# Supplementary Note: Sequential Substitutions in a Minibinder Against RimI

The target is the ribosomal protein S18 acetylase RimI from *Actinopolymorpha*.

Target sequence: MRVVIHVRRYQASDRPQIRTLHDRVWPPWHKGPEPPGWFTDLERIEECYLAFWVAVEERDGSEVLVGMVGADLPGADVPPHLVEGRAKLAHLSRMRIAPECRRQGVGARLCGTLVDWAAANELEAVVTNTPSNNPPARSLYRKVGFTEVGTTVVGPAELMWFDLPFQGGVRTL

Starting binder sequence: MSFFYGIPFNEELVKVIDLIVKQVLAIVDEKEAIKYLKVRIEKLQEQIDYMKEEGAPEHLIKSVEEQKRLLEEKLKEVEAQ

Backbone model:
Amino acid sequence: MRVVIHVRRYQASDRPQIRTLHDRVWPPWHKGPEPPGWFTDLERIEECYLAFWVAVEERDGSEVLVGMVGADLPGADVPPHLVEGRAKLAHLSRMRIAPECRRQGVGARLCGTLVDWAAANELEAVVTNTPSNNPPARSLYRKVGFTEVGTTVVGPAELMWFDLPFQGGVRTL
Amino acid sequence: MSFFYGIPFNEELVKVIDLIVKQVLAIVDEKEAIKYLKVRIEKLQEQIDYMKEEGAPEHLIKSVEEQKRLLEEKLKEVEAQ
């Protein structure tokens, strides 16, 4: 049986399933409960994000949420060279994919939708990051057209930063 | 916000914060920018509270406190216009 998945804008009714998906893919190596305040943005998506999307699977008249991604503004941890000389940036964050739906192009579709939105809204670039030791995420971002542009160190983690600049509202790649 | 990964505060803190505020004002109108900045400040306070509860190194806590202070200064400047 082939599963039909589509990408659409977040709606407030999606919040319970967003929480469920986040809990399913929260890294199991983090011992103890989720730290207070770390992911409260997922309770306040309308206030925290410029745009937010979900990937859903239709089942018997209901939607099952299998992916998410958000566009927000860069944080203070962004490398300065990605921000200098640019007035309008989006930061791709909160990429989550249900394990059973991985390697089916869901991540690429979510990223592509976010990137198309950024271009249509005349942003100058999209930036994102992932741990340097996360080959699947790095491969996904390269396939979507991001370029690796350097690393930062945050506590015990090294983050690889990615840049996808636009030229006249279209991707340069 | 990516506190989970640990967030470095680079040597150009003031410059980066200033650039981020300018980007908010370029993307959304002033009322929306004020709302967005207030939410960001709340999130930084939550991060500070967590770091103190967990006993994070003082210099890292001070870094986040300084980020919050700078955003508060910028918010006041925006509100005064």
């Amino acid at each position: 049986m082939r599963v039909v998945i589509h990408v659409r804008r977040y709606q407030a009714s999606d919040r319970p399933q967003i929480r469920t998906l986040h809990d399913r893919v929260w890294p199991p190596w983090h011992k103890g409960p989720e730290p207070p305040g770390w992911f409260t943005d997922l309770e306040r998506i309308e206030e925290c994000y410029l745009a937010f999307w979900v990937a859903v699977e239709e089942r018997d008249g209901s939607e099952v949420l299998v992916g998410m991604v958000g566009a927000d503004l860069p944080g203070a941890d962004v490398p300065p060279h990605l921000v200098e000389g640019r007035a309008k940036l989006a930061h791709l964050s909160r990429m989550r994919i249900a394990p059973e739906c991985r390697r089916q192009g869901v991540g690429a579709r979510l990223c592509g939708t976010l990137v198309d939105w950024a271009a249509a809204n005349e942003l100058e670039a999209v930036v994102t990051n992932t741990p340097s030791n996360n080959p699947p995420a790095r491969s996904l971002y390269r396939k979507v057209g991001f370029t690796e542009v350097g690393t930062t160190v945050v506590g015990p983690a090294e983050l690889m930063w990615f840049d996808l600049p636009f030229q006249g509202g279209v991707r340069t790649l | 916000m990516s506190f989970f990964y640990g967030i470095p505060f680079n040597e150009e803190l003031v410059k980066v914060i200033d650039l981020i505020v300018k980007q908010v004002l370029a993307i959304v109108d002033e009322k929306e920018a004020i709302k967005y900045l207030k939410v960001r400040i709340e999130k930084l306070q939550e991060q500070i509270d967590y770091m103190k509860e967990e006993g994070a190194p003082e210099h890292l806590i001070k870094s986040v406190e300084e980020q919050k202070r700078l955003l508060e200064e910028k918010l006041k400047e925006v509100e005064a216009q």

Every structure and every effect on binding described here is a structure prediction model's presumably reasonable guess; none has been measured.

## Round 1: N10S

If N10S is introduced into the binder, binding to the target is predicted to improve. Position 10 lies in a loop of the binder ahead of its first helix, and neither the original asparagine nor the new serine holds a steady contact with the target. The one recorded gain is elsewhere: the side chain of binder Q23, in helix 1, now hydrogen-bonds to the backbone of target R86. Serine is smaller than asparagine and still polar, so it probably suits an exposed loop, but the contacts do not show how it would influence Q23. N10S is carried forward and becomes part of the parent sequence.

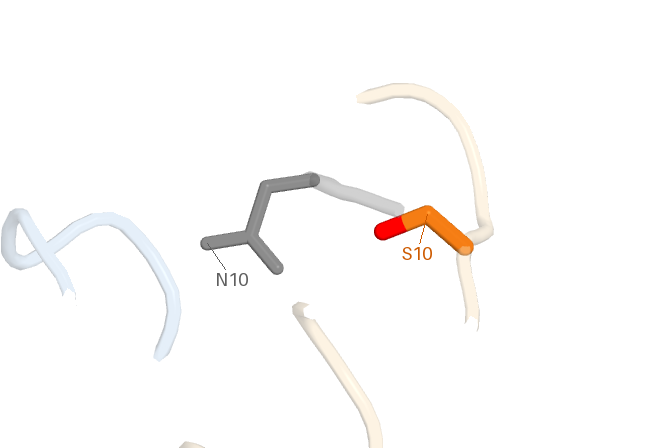
Close-up of N10S, with the old side chain in gray and the new one in orange, the old binder laid onto the new pose; no target residue (blue) is close enough to be drawn. The close-ups each come from a single predicted structure, whose polar contacts are dashed; a bond that most other predictions lack is treated as absent in the text.

## Round 2: S63I

Put simply, S63I is expected to make this binder stick to the target far less tightly. Residue 63 sits in the binder's helix 3, where serine has no steady contact with the target. With isoleucine there, the model no longer settles on a convincing docked arrangement, so there are no new contacts to compare. The substitution replaces a small polar side chain with a larger, greasy one. A likely reading is that this disturbs the binder itself or its surroundings in water, since no direct contact is lost at this position. The parent sequence keeps S63.

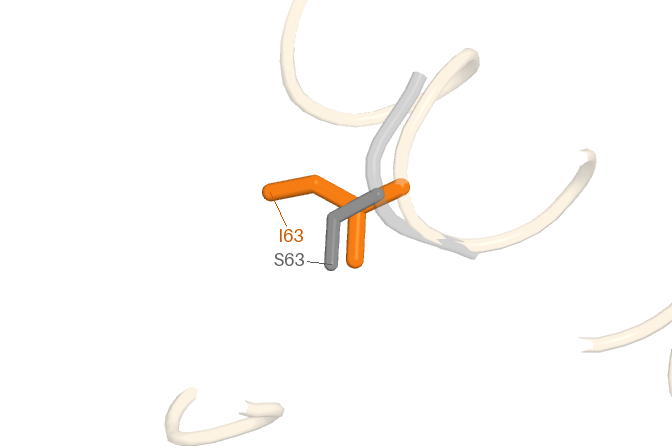
Close-up of S63I; no target residue is close enough to be drawn.

## Round 3: Y5F and Y36L

The variant combining Y5F and Y36L — drop; it is predicted to bind the target much worse. In the parent sequence, Y5 is a loop residue resting against target G155 and P156. Y36, in the binder's helix 2, lies against target L73, and its side chain hydrogen-bonds to that residue's backbone. Both substitutions remove a hydroxyl group, and Y36L removes an aromatic ring as well. The prediction loses its defined placement on the target. Loss of the hydrogen bond at position 36 may contribute, but the two changes arrive together and their effects cannot be separated. Both tyrosines stay.

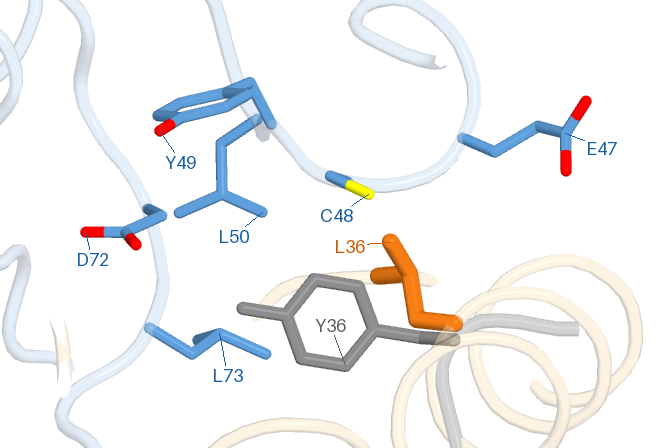
Close-up of Y36L, with target residues E47, C48, Y49, L50, D72 and L73.

## Round 4: V28T and E46M

If V28T and E46M are introduced into the binder, binding to the target is predicted to improve. V28 is a loop residue that only grazes target L50, and threonine does the same. The contact changes more at position 46, in the binder's helix 2: glutamate's hydrogen bond to target T40 gives way to methionine's packing against target G37 and T40. Elsewhere, binder F3 reaches target P35, I20 meets P74 and Y36 touches C48. Methionine is uncharged and flexible, so it may trade a polar contact for a broader nonpolar one. The pair is carried forward together, with no way to tell how much each substitution contributes.

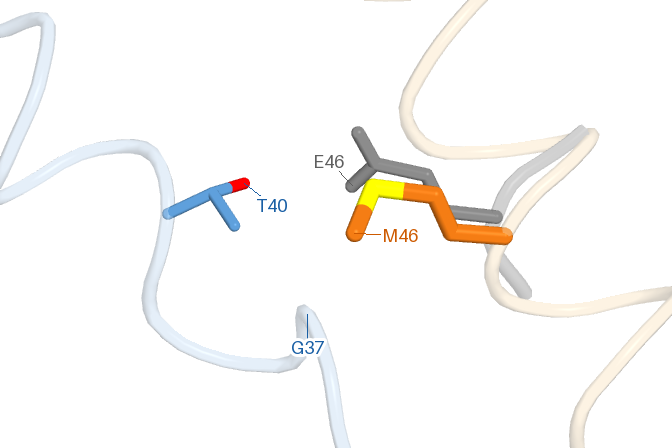
Close-up of E46M, with target residues G37 and T40.

## Round 5: V16R and V24F

Put simply, V16R together with V24F is expected to make this binder stick to the target far less tightly. Both positions are in the binder's helix 1. V16 nestles against target A76 and P80, while V24 lies against target L73. The double variant has no reliable predicted placement, so neither new side chain can be assigned a contact. Arginine brings length and positive charge to a spot where valine meets small nonpolar residues, which is a plausible source of trouble. V24F keeps the nonpolar character but adds bulk, and its share of the loss is unknown. The parent sequence retains both valines.

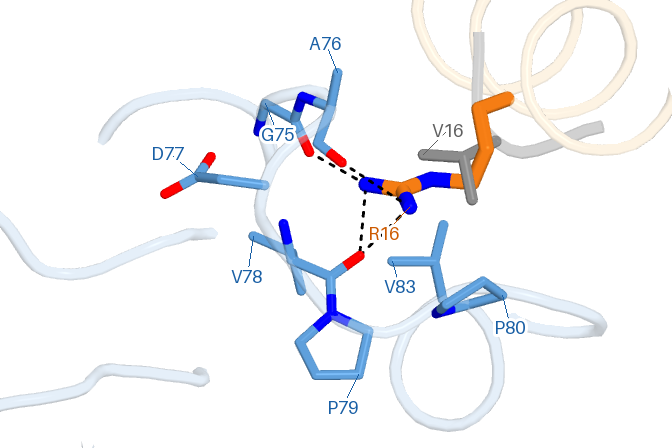
Close-up of V16R, with target residues G75, A76, D77, V78, P79, P80 and V83.

## Round 6: I20L

The I20L variant — drop; it is predicted to bind the target worse. I20, in the binder's helix 1, contacts target P74 and G75. Leucine has the same atoms in a different branching pattern, and it keeps the contact with P74 but not the one with G75. Farther away, binder V39 loses its contact with target C48, and K43 loses both its packing against target W38 and its side-chain hydrogen bond to the W38 backbone. The result suggests that side-chain shape matters here, even when size and polarity are unchanged. I20 remains in the parent sequence.

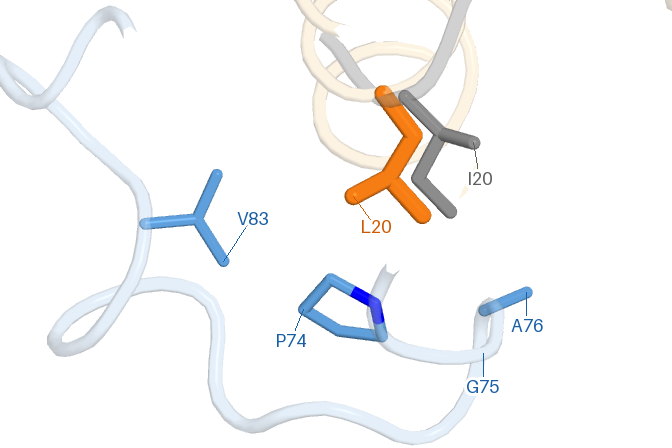
Close-up of I20L, with target residues P74, G75, A76 and V83.

## Round 7: Q23F

If Q23F is introduced into the binder, binding to the target is predicted to weaken. In the parent sequence, the Q23 side chain hydrogen-bonds to the backbone of target R86 and lies against A87 and L89. Phenylalanine instead meets target L73, K88 and L123, within a different overall pose. The aromatic ring finds nonpolar neighbors, but it cannot replace the hydrogen bond. That loss is one likely cost, though the altered pose prevents a simple side-chain comparison. Q23 is kept.

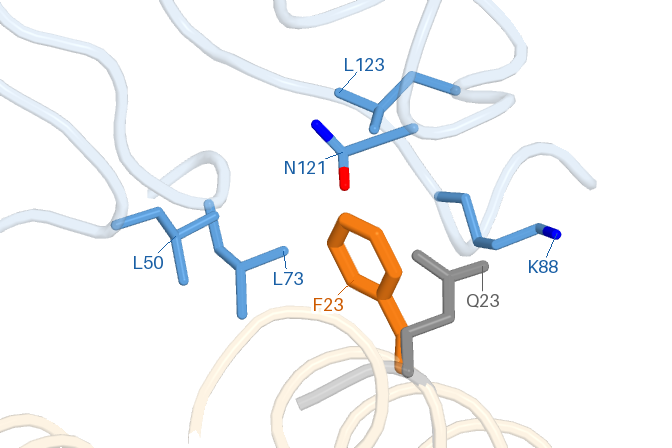
Close-up of Q23F, the old binder laid onto the new pose, with target residues L50, L73, K88, N121 and L123.

## Round 8: Y36R

Put simply, Y36R is expected to make this binder stick to the target just as before. Y36 sits in the binder's helix 2 against target C48 and L73. Arginine gives up those contacts, and its side chain instead hydrogen-bonds to the backbone of target Y49. Binder V39 also loses its contact with target C48. The new polar interaction may roughly offset the lost packing. With no predicted gain, the substitution is not carried forward, and Y36 stays.

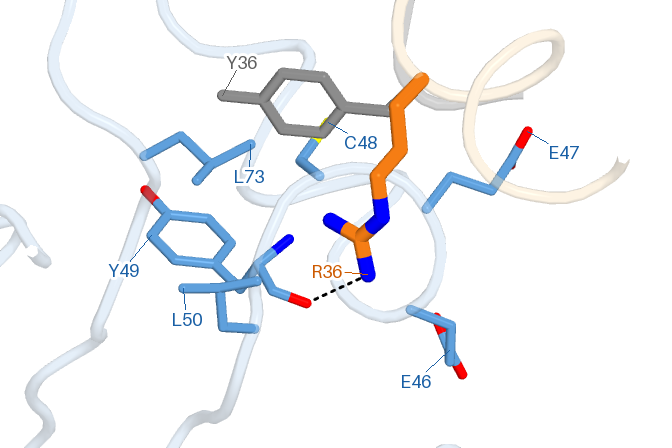
Close-up of Y36R, with target residues E46, E47, C48, Y49, L50 and L73.

## Round 9: L19T

The L19T variant — drop; it is predicted to bind the target worse. L19, in the binder's helix 1, covers target V83 and E84. Threonine still touches V83 but no longer reaches E84. It is shorter and more polar than leucine, so it probably offers less nonpolar surface to this part of the target. The parent sequence keeps L19.

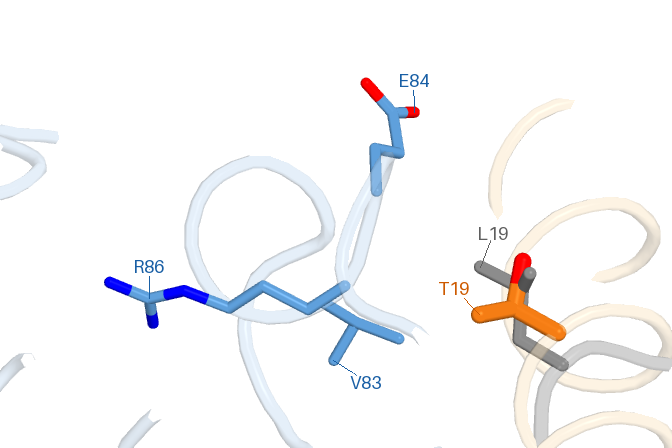
Close-up of L19T, with target residues V83, E84 and R86.

## Round 10: L19N and Y50W

If L19N and Y50W are introduced into the binder, binding to the target is predicted to weaken greatly. L19 contacts target V83 and E84, as in the previous round, while Y50, in the binder's helix 2, sits against target P35 and P36. The double variant gives no trustworthy docked structure. Asparagine puts a polar amide where leucine supplies nonpolar packing, a likely disadvantage beside V83. Tryptophan keeps an aromatic ring but is larger than tyrosine, and its effect cannot be isolated. Neither substitution is kept.

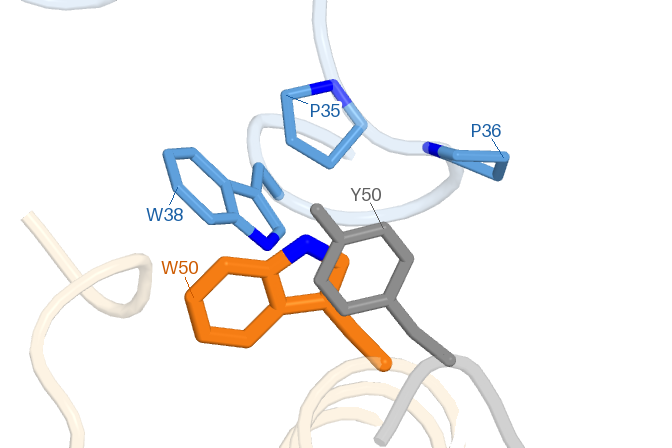
Close-up of Y50W, with target residues P35, P36 and W38.

## Round 11: I17V

Put simply, I17V is expected to make this binder stick to the target far less tightly. I17 belongs to the binder's helix 1 and has no steady contact with the target, and neither does valine. The recorded losses are at a distance: V39 no longer touches target C48, and K43 loses its packing against W38 and its side-chain hydrogen bond to the W38 backbone. Valine is slightly smaller than isoleucine, so a subtle change in packing within the binder is possible. The contacts do not account for so large a predicted effect. I17 is retained.

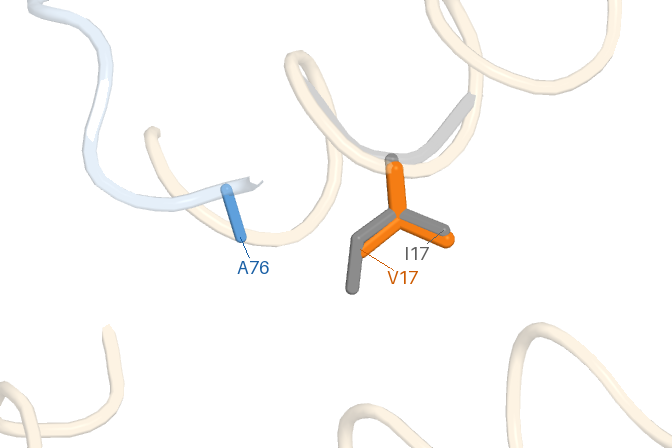
Close-up of I17V, with target residue A76.

## Round 12: S10D and E32D

The variant combining S10D and E32D — drop; it is predicted to bind the target worse. Position 10 is the loop site that already carries serine from the first round, and E32 is in the binder's helix 2. None of the four side chains, old or new, holds a steady contact with the target. S10D adds a negative charge, whereas E32D keeps the charge on a shorter side chain. The contacts leave the decline unexplained, and the effects of the two changes cannot be divided. S10 and E32 stay.

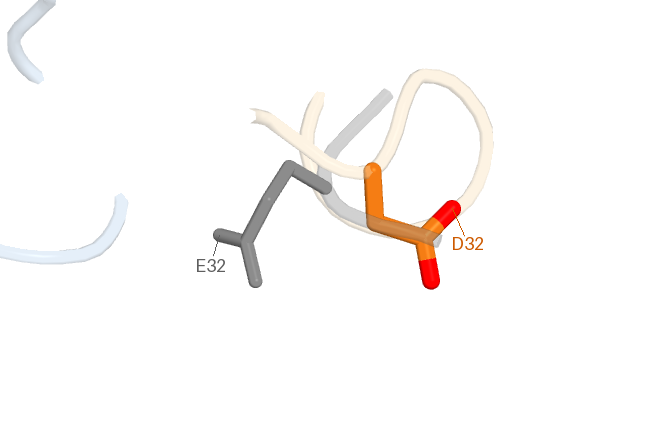
Close-up of E32D; no target residue is close enough to be drawn.

## Round 13: L13I and I20L

If L13I and I20L are introduced into the binder, binding to the target is predicted to weaken. Both residues are in the binder's helix 1. L13 lies against target A76, and isoleucine only brushes it. I20 contacts target P74 and G75, while leucine makes slight contact with L73, P74 and G75. Binder K15 gains a salt bridge with target E84, but K43 again loses its contacts with W38. Weaker nonpolar packing is a reasonable explanation. I20L is also unfavorable alone, so the result does not show that L13I is harmful. The parent sequence is unchanged.

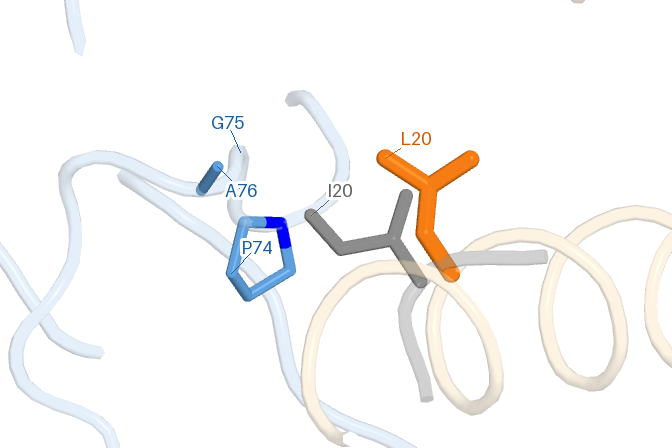
Close-up of I20L, with target residues P74, G75 and A76.

## Round 14: H59K

Put simply, H59K is expected to make this binder stick to the target more tightly. Position 59 is in the binder's helix 3, and neither histidine nor lysine has a steady contact with the target. The pose nevertheless shifts. Binder Y5 leaves target G155 for W38, I17 reaches A76 and L19 gains P80, while F3 gives up P35 and W38. The exchange places more of helix 1 against the target, which may help, but the contacts do not reveal how lysine would cause it. H59K joins the parent sequence.

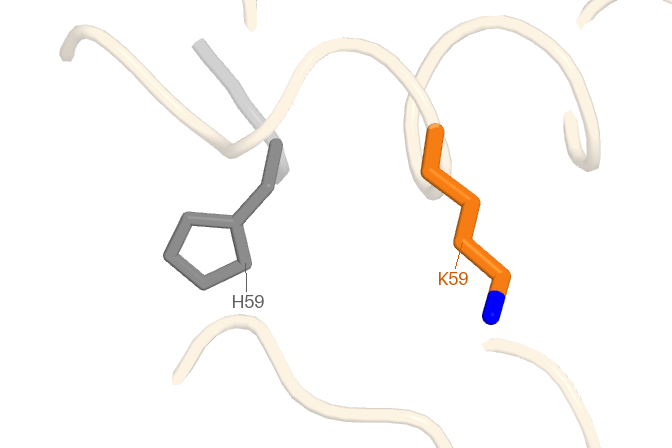
Close-up of H59K, the old binder laid onto the new pose; no target residue is close enough to be drawn.

## Round 15: L19I and I20L

The variant combining L19I and I20L — drop; it is predicted to bind the target much worse. In the shifted pose, L19 contacts target P80, V83 and E84; isoleucine loses P80. I20 lightly touches P74, G75, V78 and V83, whereas leucine packs more firmly against P74 and G75 alone. The pose moves again: Y5 leaves W38 for G155 and P156, F3 returns to W38, and I17 and Q23 lose A76 and R86, respectively. Changing the branching at two neighboring positions may upset the fit of helix 1, although their separate effects remain unknown. L19 and I20 stay.

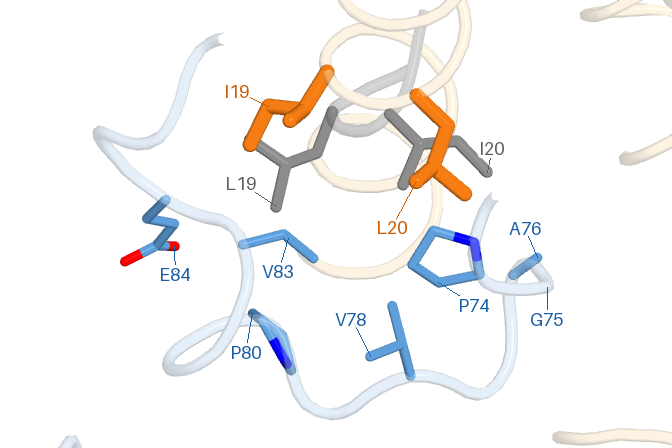
Close-up of L19I and I20L, with target residues P74, G75, A76, V78, P80, V83 and E84.

## Round 16: Y36F

If Y36F is introduced into the binder, binding to the target is predicted to weaken greatly. Y36 now lies against target L50, L73 and K88. Phenylalanine preserves the ring and removes only the hydroxyl, yet the model finds no dependable placement for the variant. Together with the neutral Y36R result, this suggests that a side chain capable of polar interaction is useful here, even though no hydrogen bond from Y36 is recorded in the current pose. Y36 is kept.

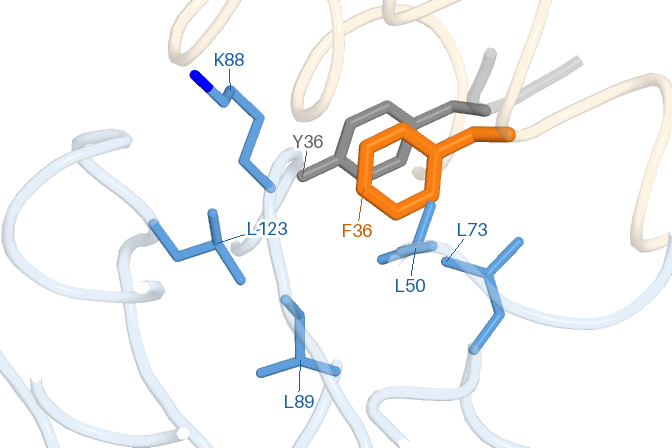
Close-up of Y36F, the variant laid onto the earlier design's pose, with target residues L50, L73, K88, L89 and L123.

## Round 17: Y5I and K35N

Put simply, Y5I together with K35N is expected to make this binder stick to the target far less tightly. The loop residue Y5 rests on target W38. K35, in the binder's helix 2, lies along target L50, and its side chain hydrogen-bonds to the backbone of E46. The double variant has no well-defined predicted pose. Isoleucine cannot offer W38 an aromatic partner, and asparagine is shorter than lysine, so either contact could suffer. The responsibility cannot be assigned to one substitution. Y5 and K35 remain.

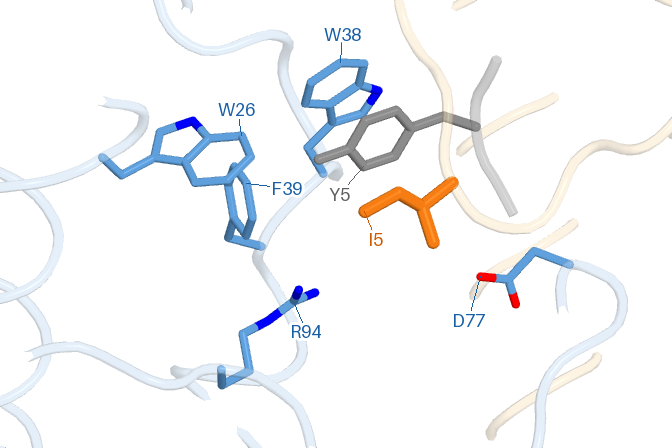
Close-up of Y5I, with target residues W26, W38, F39, D77 and R94.

## Round 18: Q47F and L71V

The variant combining Q47F and L71V — keeper; it is predicted to bind the target better. Q47, in the binder's helix 2, makes only slight contact with target A76, while phenylalanine packs firmly against it. L71 and its valine replacement, in helix 3, have no steady target contact. Nearby, I20 gains packing against G75, and Q23 exchanges its contacts with R86 for packing against V83 and A87. The larger nonpolar surface at position 47 is a plausible benefit, but L71V may also contribute. Both are carried forward.

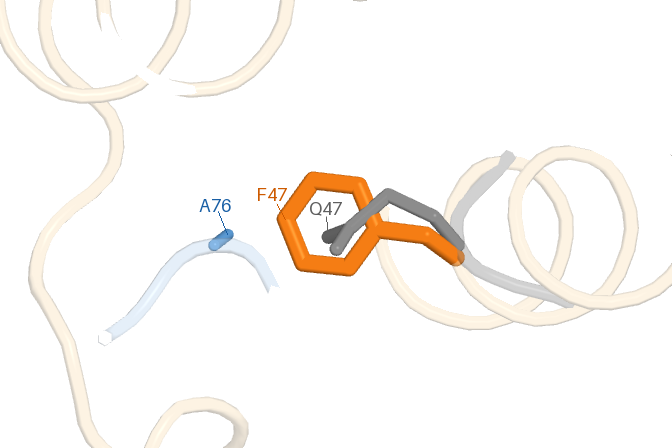
Close-up of Q47F, with target residue A76.

## The final design

The last parent sequence is the overall best, predicted to bind far better than the start. It carries N10S, V28T, E46M, Q47F, H59K and L71V.

Final binder sequence: MSFFYGIPFSEELVKVIDLIVKQVLAITDEKEAIKYLKVRIEKLQMFIDYMKEEGAPEKLIKSVEEQKRLVEEKLKEVEAQ

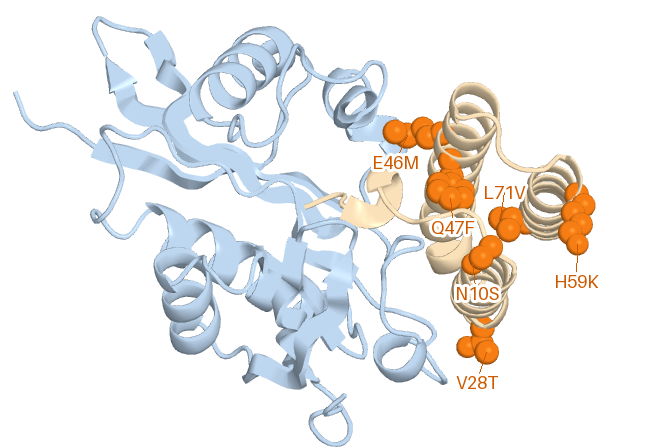
The whole final complex, with the target in pale blue, the binder in pale orange and the side chains that differ from the start shown as orange spheres.

## What this target wants from a binder

The predictions favor a nonpolar face on helix 1 against the target's A76, P80 and V83. L13, V16, I17, L19 and I20 carry it in the final model. Leucine at 19 outperforms threonine alone; asparagine and isoleucine also fare poorly there, but only in pairs. At 20, isoleucine is favored over leucine. Arginine at 16 is best avoided, with the caution that it is tested only alongside V24F.

Helix 2 needs a mixture. Y36 suits the region around target L50, L73 and K88; arginine is a neutral alternative in an earlier parent, while phenylalanine is strongly disfavored. K35 reaches the backbone of target E46, and K43 and E42 pair with target D72 and R44, although those two charge pairs are not tested by substitution. Methionine at 46 and phenylalanine at 47 appear in favorable pairs, which supports nonpolar side chains there without proving their individual value.

At the edges, the predictions favor Y5 beside target W38 and a polar Q23 near V83, A87 and the L89 backbone. Positions away from the interface also deserve care: S63I and I17V are predicted to be very costly, while N10S and H59K are predicted to help, all without a direct contact that explains why.